# Designing an antibody Fv against a bacterial plasmid stabilization protein

Our target was a plasmid stabilization protein from bacteria, and the sequence used may represent just one domain of it. The site was largely helical and rich in arginine and lysine, with a few acidic and hydrophobic residues and a stretch of strand near the N-terminus.

Target sequence: MRVEWLPPAIDDLQRLRDFILPHNRLAARRAVQVIKGAVGLLFANPGLGKPVEDLPDYHDLVIPFGSAGYVLRYRIQENIIYILAVRHGKESGFAEGGE

Starting Fv: VH: EVQLQESGPSLVKPSQTLSLTCSVTGDPSYFFRLSWIRKFPGNKLEYMGYIDYRGDTNYHPSLKSRISITRDTSKNQYYLQLNSVTTEDTATYYCARLSNGYWGQGTSVTVSS VL: DIVLTQSPATLSVTPGDSVSLSCRASQSVDFSLHWYQQKSHESPRLLIKYADILVSGIPSRFSGSGSGTDFTLSINSVETEDFGMYFCQQDSSFPFTFGGGTKLEIK

The predicted pose of the binder on its target:
């Protein structure tokens, strides 16, 4: 089982770090650490995230951080975990809560 | 499907202004920063500056007095101006979205009399 | 400015060898260290983001490690298409900077 980050997910990680960095460098570092750490848990437990309704093989993993945290969307295909997106809990970008 | 392409003159005389355009095609909706980078002869890369989605810029201190980065969001184009060029500005110039590694093909610019 | 020092400057290897390229920062960049490959007459290609994140489409023989000031790019079993220049880049602190590069060449 290996992990691959799609370009949109790499963009998301950069955006989330850049949002924090001007205000709190330590918090920006910790945000990157918790997101990477959560992805690390998927190696041992690929099913850790919640299945996404109507999207086969897609999962959403809630990552605690601050008041809202992050949601990481990933897909499992064969022996590869594809990281598709990362959003702040207060952002829209997935169909979370809006259905 | 996002593509970046630099265009502009390949030869500029000393003391003139170098003007380059970066044209972006595909879905541009998530360009948070558009960066300009140049590669000198000898393979040295220099980060020149960026313009972000709000239109805010940040420039390398050594270029700050003579660089300008602007954009036209209706044309999805970004512009680099470098004033008062010298032969030391001879380089290949790239525009890039570094967050996910999308670079233009680069445009070679020679500054010579 | 944060100086990124890459070593060695040139690395000559035979296809099938495994190699490690070093990037050392003059001050901490935390995880904000990224690796690029650039072949002759091509644009840089992002390999590794945030020290150890492998970009989709990059062969799994590439890997990254490190944090703070000391970073390594590893290539297990070098292939002929891997020869070229390798650069590290930091975006922890402005101005953002690149390393001087390591040339990976055929022995």
């Amino acid at each position: 089982m290996r992990v691959e980050w799609l370009p949109p997910a790499i963009d998301d990680l950069q955006r989330l770090r850049d949002f924090i960095l001007p205000h709190n460098r330590l918090a920006a570092r910790r945000a990157v650490q918790v997101i990477k750490g959560a992805v690390g848990l998927l190696f041992a437990n690929p099913g850790l995230g919640k299945p996404v309704e109507d999207l086969p093989d897609y999962h959403d993993l809630v990552i605690p951080f601050g008041s809202a945290g992050y949601v990481l969307r990933y897909r499992i295909q064969e022996n590869i975990i594809y990281i598709l997106a990362v959003r702040h809990g207060k952002e829209s970008g997935f169909a979370e809560g809006g259905e | 499907e996002v593509q970046l392409q630099e265009s502009g003159p390949s030869l500029v005389k000393p003391s003139q202004t170098l003007s380059l355009t970066c044209s972006v095609t595909g879905d541009p909706s998530y360009f948070f920063r558009l960066s300009w980078i140049r590669k000198f002869p000898g393979n040295k890369l220099e980060y020149m500056g960026y313009i972000d989605y709000r239109g805010d810029t940040n420039y390398h201190p050594s270029l700050k007095s003579r660089i300008s980065i602007t954009r036209d969001t209706s044309k999805n184009q970004y512009y680099l101006q470098l004033n008062s060029v010298t032969t030391e500005d001879t380089a290949t110039y790239y525009c890039a979205r570094l967050s996910n590694g999308y670079w233009g093909q680069g445009t070679s610019v020679t500054v010579s009399s | 400015d944060i100086v990124l020092t890459q070593s060695p400057a040139t690395l000559s290897v035979t296809p099938g060898d495994s190699v490690s390229l070093s990037c050392r920062a003059s001050q901490s960049v935390d995880f904000s260290l990224h690796w690029y490959q650039q072949k002759s007459h091509e644009s840089p290609r992002l390999l590794i983001k945030y020290a150890d994140i492998l970009v989709s489409g990059i062969p799994s023989r590439f890997s990254g490690s490190g944090s703070g000031t000391d970073f390594t790019l590893s290539i297990n079993s070098v292939e002929t298409e891997d020869f070229g220049m390798y650069f590290c880049q930091q975006d922890s602190s402005f101005p953002f900077t690149f390393g001087g590069g390591t040339k990976l060449e055929i022995k």

HC and LC denote the binder's heavy and light chains, each numbered sequentially rather than by an antibody scheme. Every structure and every change in binding here was computed, and nothing was measured at the bench. A script chose the substitutions, and each variant was compared with the parent sequence, meaning the best design up to that point.

## 1. LC position 54

We began in CDR-L2 with LC p.Leu54Ser, which outperformed the starting design in silico. Leucine had hydrogen-bonded to target Trp5, backbone to backbone, and serine did the same. Nearby, LC Tyr50 gained a hydrogen bond to target Arg17.

Since the leucine side chain had no steady partner, a polar residue may simply have suited the spot better, though the contacts did not settle the reason. This variant became the parent sequence.

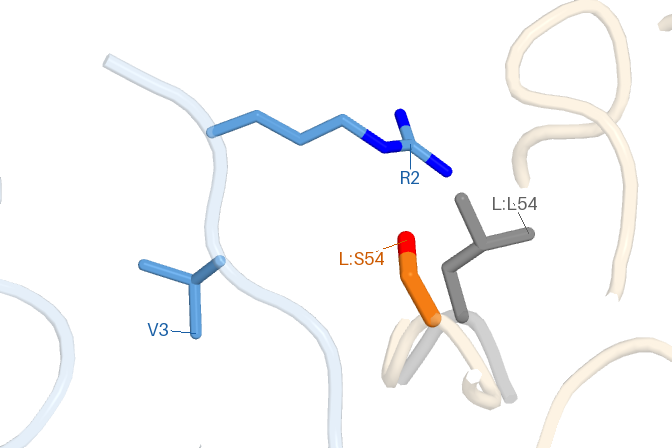
LC p.Leu54Ser is shown near target Arg2 and Val3, with the old side chain in gray, the new one in orange and target residues in blue. In every panel, a dashed line is a polar contact in that particular model; some don't hold up in repeat predictions, and the text doesn't count them.

## 2. HC position 29

With HC p.Ser29Ile, in CDR-H1, predicted affinity fell sharply. The serine had made no consistent contact with the target, and the isoleucine variant could not be placed on the target with confidence.

No lost side-chain contact accounted for this. A bulkier, branched residue might have disturbed the loop's shape, but that was only conjecture. The substitution was discarded.

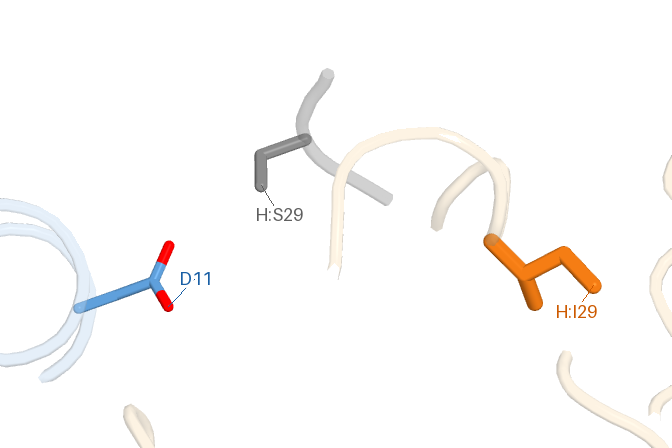
HC p.Ser29Ile is overlaid on the parent's pose, with target Asp11 drawn.

## 3. LC position 55

Back in CDR-L2, LC p.Val55Leu left predicted affinity essentially unchanged. Valine had rested against target Ile10, and leucine did likewise, so either aliphatic side chain seemed adequate for this hydrophobic contact.

The hydrogen bond from LC Tyr50 to target Arg17 disappeared at no apparent cost, which cautioned against crediting it for the earlier gain. Valine stayed.

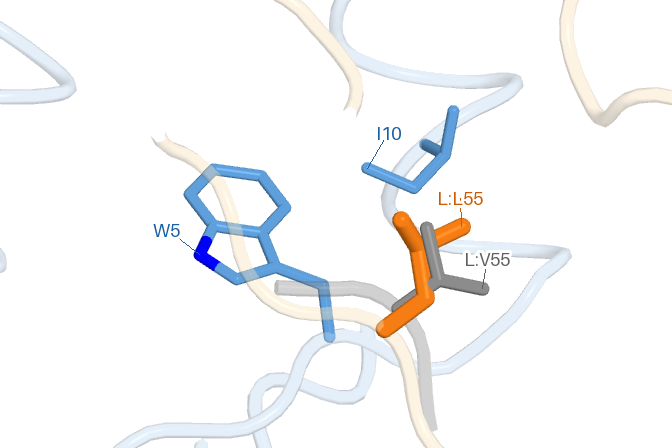
LC p.Val55Leu appears alongside target Trp5 and Ile10.

## 4. LC position 31

The CDR-L1 variant LC p.Phe31Ser performed on a par with the parent sequence in silico. The phenylalanine ring had lain against target Gln33, whereas serine only grazed target Val32 and Lys36. LC Tyr50 again lost its bond to target Arg17.

Apparently the ring contributed little, since so small a replacement was tolerated. With nothing gained, the parent sequence stood.

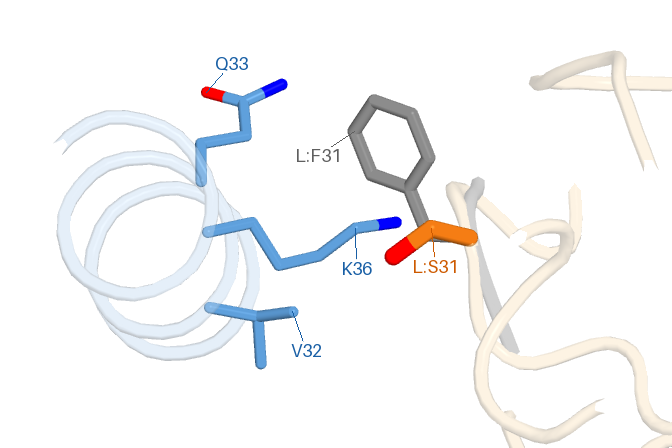
LC p.Phe31Ser is seen with target Val32, Gln33 and Lys36.

## 5. LC position 31 again

LC p.Phe31Trp made no appreciable difference to predicted affinity. The larger ring kept phenylalanine's contact with target Gln33 and also reached target Lys36.

Serine, phenylalanine and tryptophan had thus fared alike. Covering more of these flexible, polar target side chains seemed to bring no reward, and phenylalanine was retained.

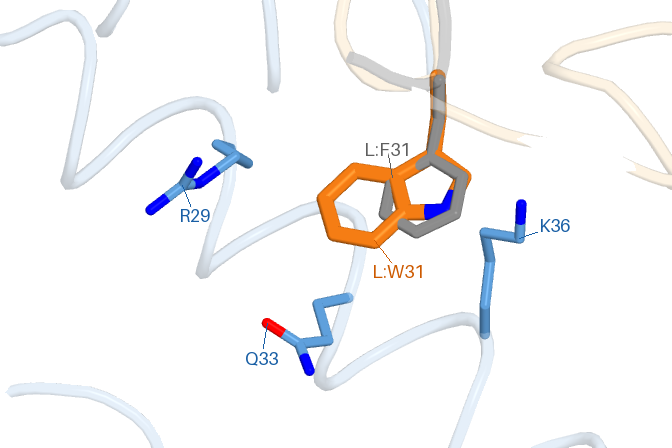
LC p.Phe31Trp is drawn beside target Arg29, Gln33 and Lys36.

## 6. LC position 92

Next came LC p.Ser92Asp in CDR-L3, and predicted affinity rose. Serine had hydrogen-bonded to target Arg25 through both backbone and side chain. Aspartate gave that up and formed a salt bridge with target Arg29.

The neighbors rearranged as well. LC Asp30 surrendered its own salt bridge to target Arg29 and hydrogen-bonded to target Gln33, while LC Ser28 gained a backbone hydrogen bond with target Arg29. LC Phe31 came against target Lys36 as LC Ile53 left it, and LC Tyr50 stopped packing against target Arg17.

An added negative charge plausibly suited this arginine-rich surface, although the reorganization of CDR-L1 may have contributed. The variant, which also carried LC Ser54, became the parent sequence.

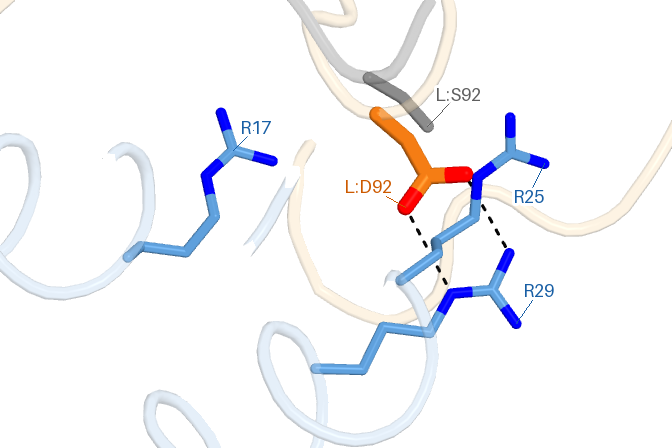
LC p.Ser92Asp is shown among target Arg17, Arg25 and Arg29.

## 7. LC position 53

LC p.Ile53Glu, in CDR-L2, underperformed by a wide margin in silico. Isoleucine had nestled against target Trp5, and with glutamate there the prediction gave no reliable binding arrangement.

A carboxylate is costly to strip of water and a poor substitute for hydrocarbon against an indole ring. That probably explained the loss, even with target Lys36 nearby. Isoleucine was kept.

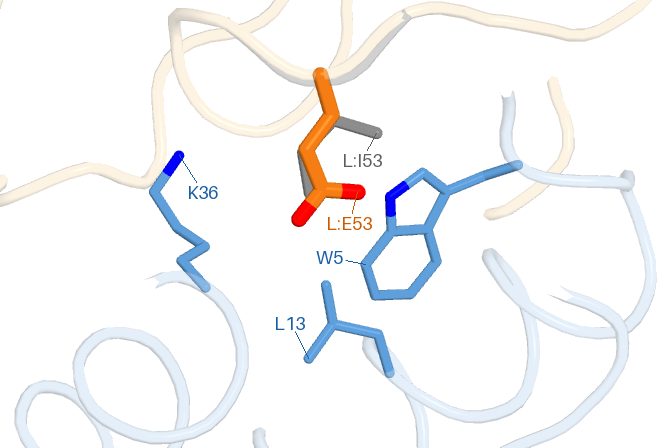
LC p.Ile53Glu is superimposed on the parent's pose, with target Trp5, Leu13 and Lys36 drawn.

## 8. LC position 54 again

Predicted affinity held steady with LC p.Ser54His. Histidine preserved serine's backbone pairing with target Trp5 and added a hydrogen bond to target Glu4, while HC Asn100 slipped away from target Pro7.

Histidine is much larger than serine, so small size was unlikely to be the requirement. Polarity, which both have and leucine lacks, fitted the results better. Serine remained.

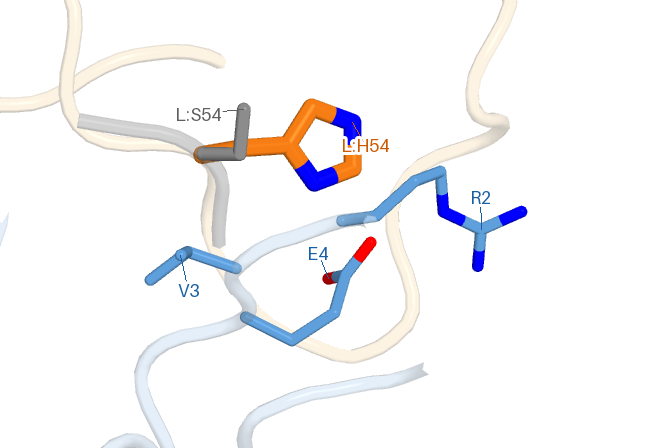
LC p.Ser54His lies next to target Arg2, Val3 and Glu4.

## 9. LC position 93

In CDR-L3, LC p.Ser93Gly roughly matched the parent sequence in silico. Serine had only brushed target Arg25, and the same was true of glycine. The hydroxyl appeared dispensable, and the extra backbone freedom offered no evident benefit. The substitution was not adopted.

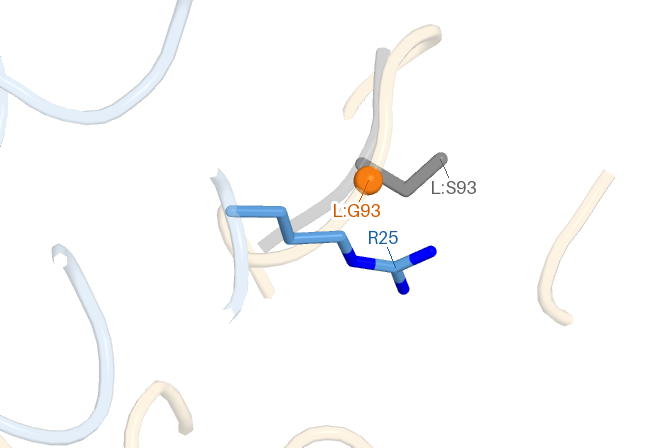
LC p.Ser93Gly is pictured with target Arg25.

## 10. HC position 31

For HC p.Phe31Leu, in CDR-H1, predicted affinity neither rose nor fell noticeably. Phenylalanine had no lasting contact with the target, and leucine made only a glancing one with target Arg15.

Elsewhere, HC Tyr53 met target Phe19, and HC Asn100 gained a hydrogen bond to the backbone of target Pro7 and contact with target Ile10. LC Ser60 lost touch with target Arg2. These shifts brought no net advantage, so we continued with the same parent sequence.

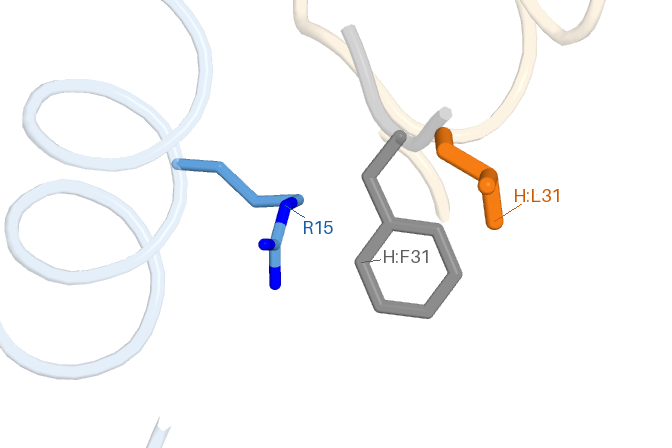
HC p.Phe31Leu is displayed near target Arg15.

## 11. HC position 97

HC p.Arg97Gly, at the base of CDR-H3, came out about level with the parent sequence in silico. Arginine had formed a salt bridge with target Asp11, and glycine made no stable contact. HC Asn100 also lost its hold on target Pro7 and Asp11, and LC Asp91 came close to the like-charged target Asp18.

Meanwhile, HC Leu98 settled against target Asp11 and HC Ser99 against target Ile10. The new packing may have compensated, or the salt bridge may have been worth little. Arginine stayed in place.

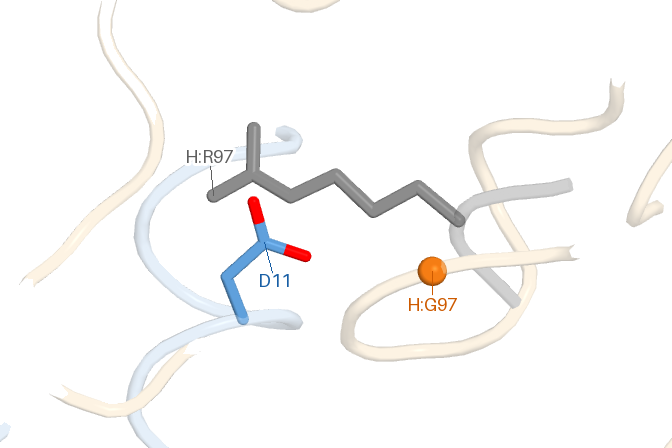
HC p.Arg97Gly is shown with target Asp11.

## 12. LC position 91

When LC p.Asp91Ser was introduced into CDR-L3, predicted affinity fell. Aspartate had made a salt bridge with target Arg17 and a hydrogen bond to target Gln14. Serine kept only the backbone hydrogen bond to target Arg17, and LC Tyr50 lost its bond to that arginine.

The carboxylate seemed to matter because it could satisfy a charged and a polar partner at once, which a short, neutral side chain did not. Aspartate was retained.

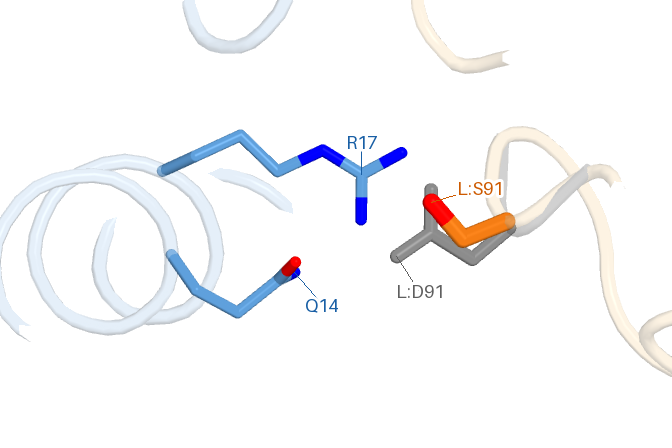
LC p.Asp91Ser is drawn with target Gln14 and Arg17.

## 13. LC position 92 again

LC p.Asp92Asn underperformed the parent sequence in silico. The salt bridge to target Arg29 vanished, and asparagine hydrogen-bonded to target Arg25, much as serine had. The surroundings reverted too: LC Asp30 resumed its salt bridge with target Arg29, LC Ile53 returned to target Lys36, and the contacts that LC Ser28, Asp30 and Phe31 had gained with Asp92 were lost.

Asparagine is nearly the same shape as aspartate but neutral, so this comparison pointed to charge as the useful property. Aspartate stayed.

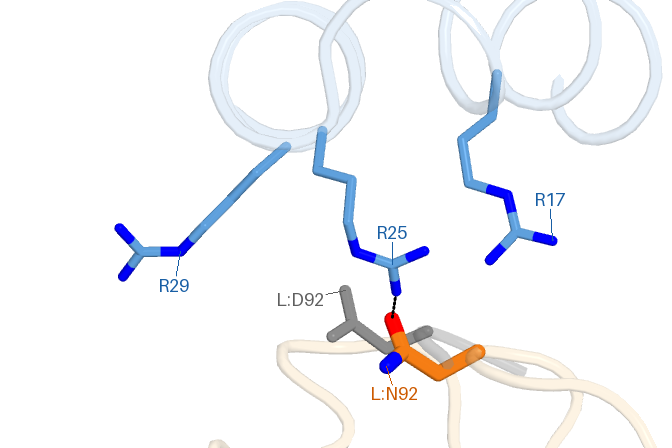
LC p.Asp92Asn is seen among target Arg17, Arg25 and Arg29.

## 14. HC position 100

The CDR-H3 substitution HC p.Asn100Gly had little effect on predicted affinity. Asparagine had lain against target Pro7 and Asp11 and hydrogen-bonded to the latter. Glycine lost the packing but bonded to target Asp11 through its backbone, and LC Ser56 gained a hydrogen bond to target Glu4.

The main chain could apparently stand in for the side chain here. The parent sequence was unchanged.

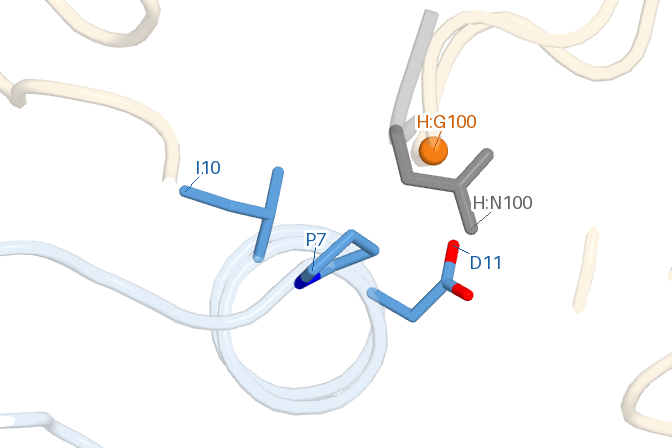
HC p.Asn100Gly appears beside target Pro7, Ile10 and Asp11.

## 15. LC position 32

With LC p.Ser32Glu, in CDR-L1, predicted affinity dropped. Serine's hydrogen bond to target Arg17 became a salt bridge, but LC Tyr50 lost its bond to that residue. LC Ser28 also let go of target Arg29, and LC Ile53 replaced LC Phe31 against target Lys36.

Target Arg17 already had an acidic partner in LC Asp91. A longer side chain bearing another negative charge may have crowded the spot or repelled that aspartate. Serine was kept.

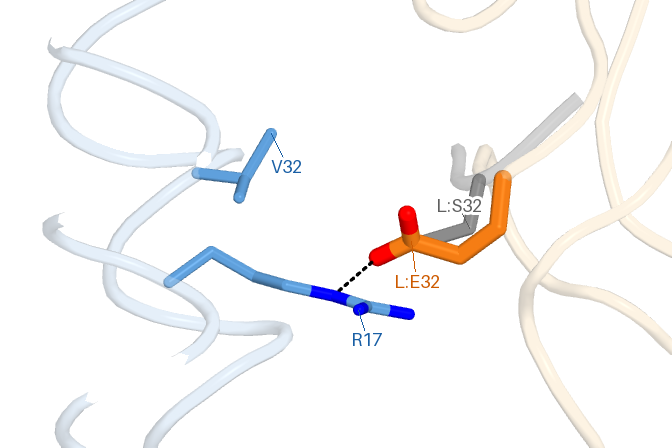
LC p.Ser32Glu is shown with target Arg17 and Val32.

## What this target favored

The best design was LC p.Leu54Ser/p.Ser92Asp, with the HC unchanged. It far outperformed the starting Fv in silico, and its interface was predicted with confidence.

Final Fv: VH: EVQLQESGPSLVKPSQTLSLTCSVTGDPSYFFRLSWIRKFPGNKLEYMGYIDYRGDTNYHPSLKSRISITRDTSKNQYYLQLNSVTTEDTATYYCARLSNGYWGQGTSVTVSS VL: DIVLTQSPATLSVTPGDSVSLSCRASQSVDFSLHWYQQKSHESPRLLIKYADISVSGIPSRFSGSGSGTDFTLSINSVETEDFGMYFCQQDDSFPFTFGGGTKLEIK

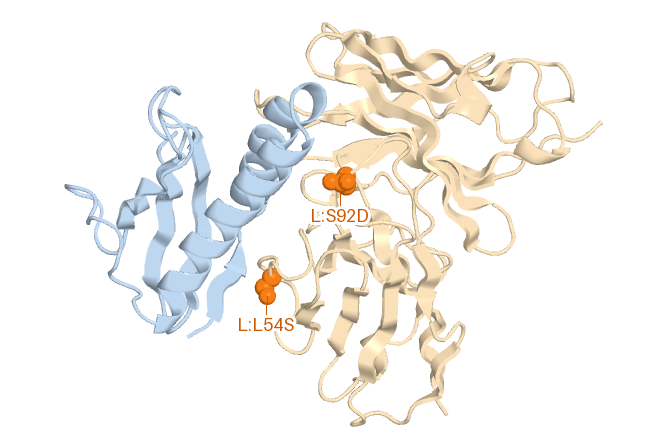
The whole final complex is shown with the target in pale blue, the binder in pale orange and the side chains that differ from the start as orange spheres.

The predictions favored an interface carried mainly by the light chain. They called for aspartates at LC 91 and 92, facing target Arg17 and Arg29, and for hydrophobic isoleucine at LC 53 against target Trp5. At LC 54, whose backbone paired with that tryptophan, a polar side chain was preferred. Valine or leucine served at LC 55 against target Ile10, while LC 31 and 93 and HC 31, 97 and 100 tolerated the changes tried. The salt bridges from LC Asp52 to target Lys36 and from HC Arg33 to target Asp18 were present in the final model, but those positions were never varied.

The predictions argued against neutralizing either CDR-L3 aspartate, putting glutamate at LC 53, or replacing the small serines at LC 32 and HC 29 with glutamate and isoleucine, respectively. Even on this basic surface, they favored negative charge only at particular positions, and additional contacts alone were no guarantee of higher predicted affinity.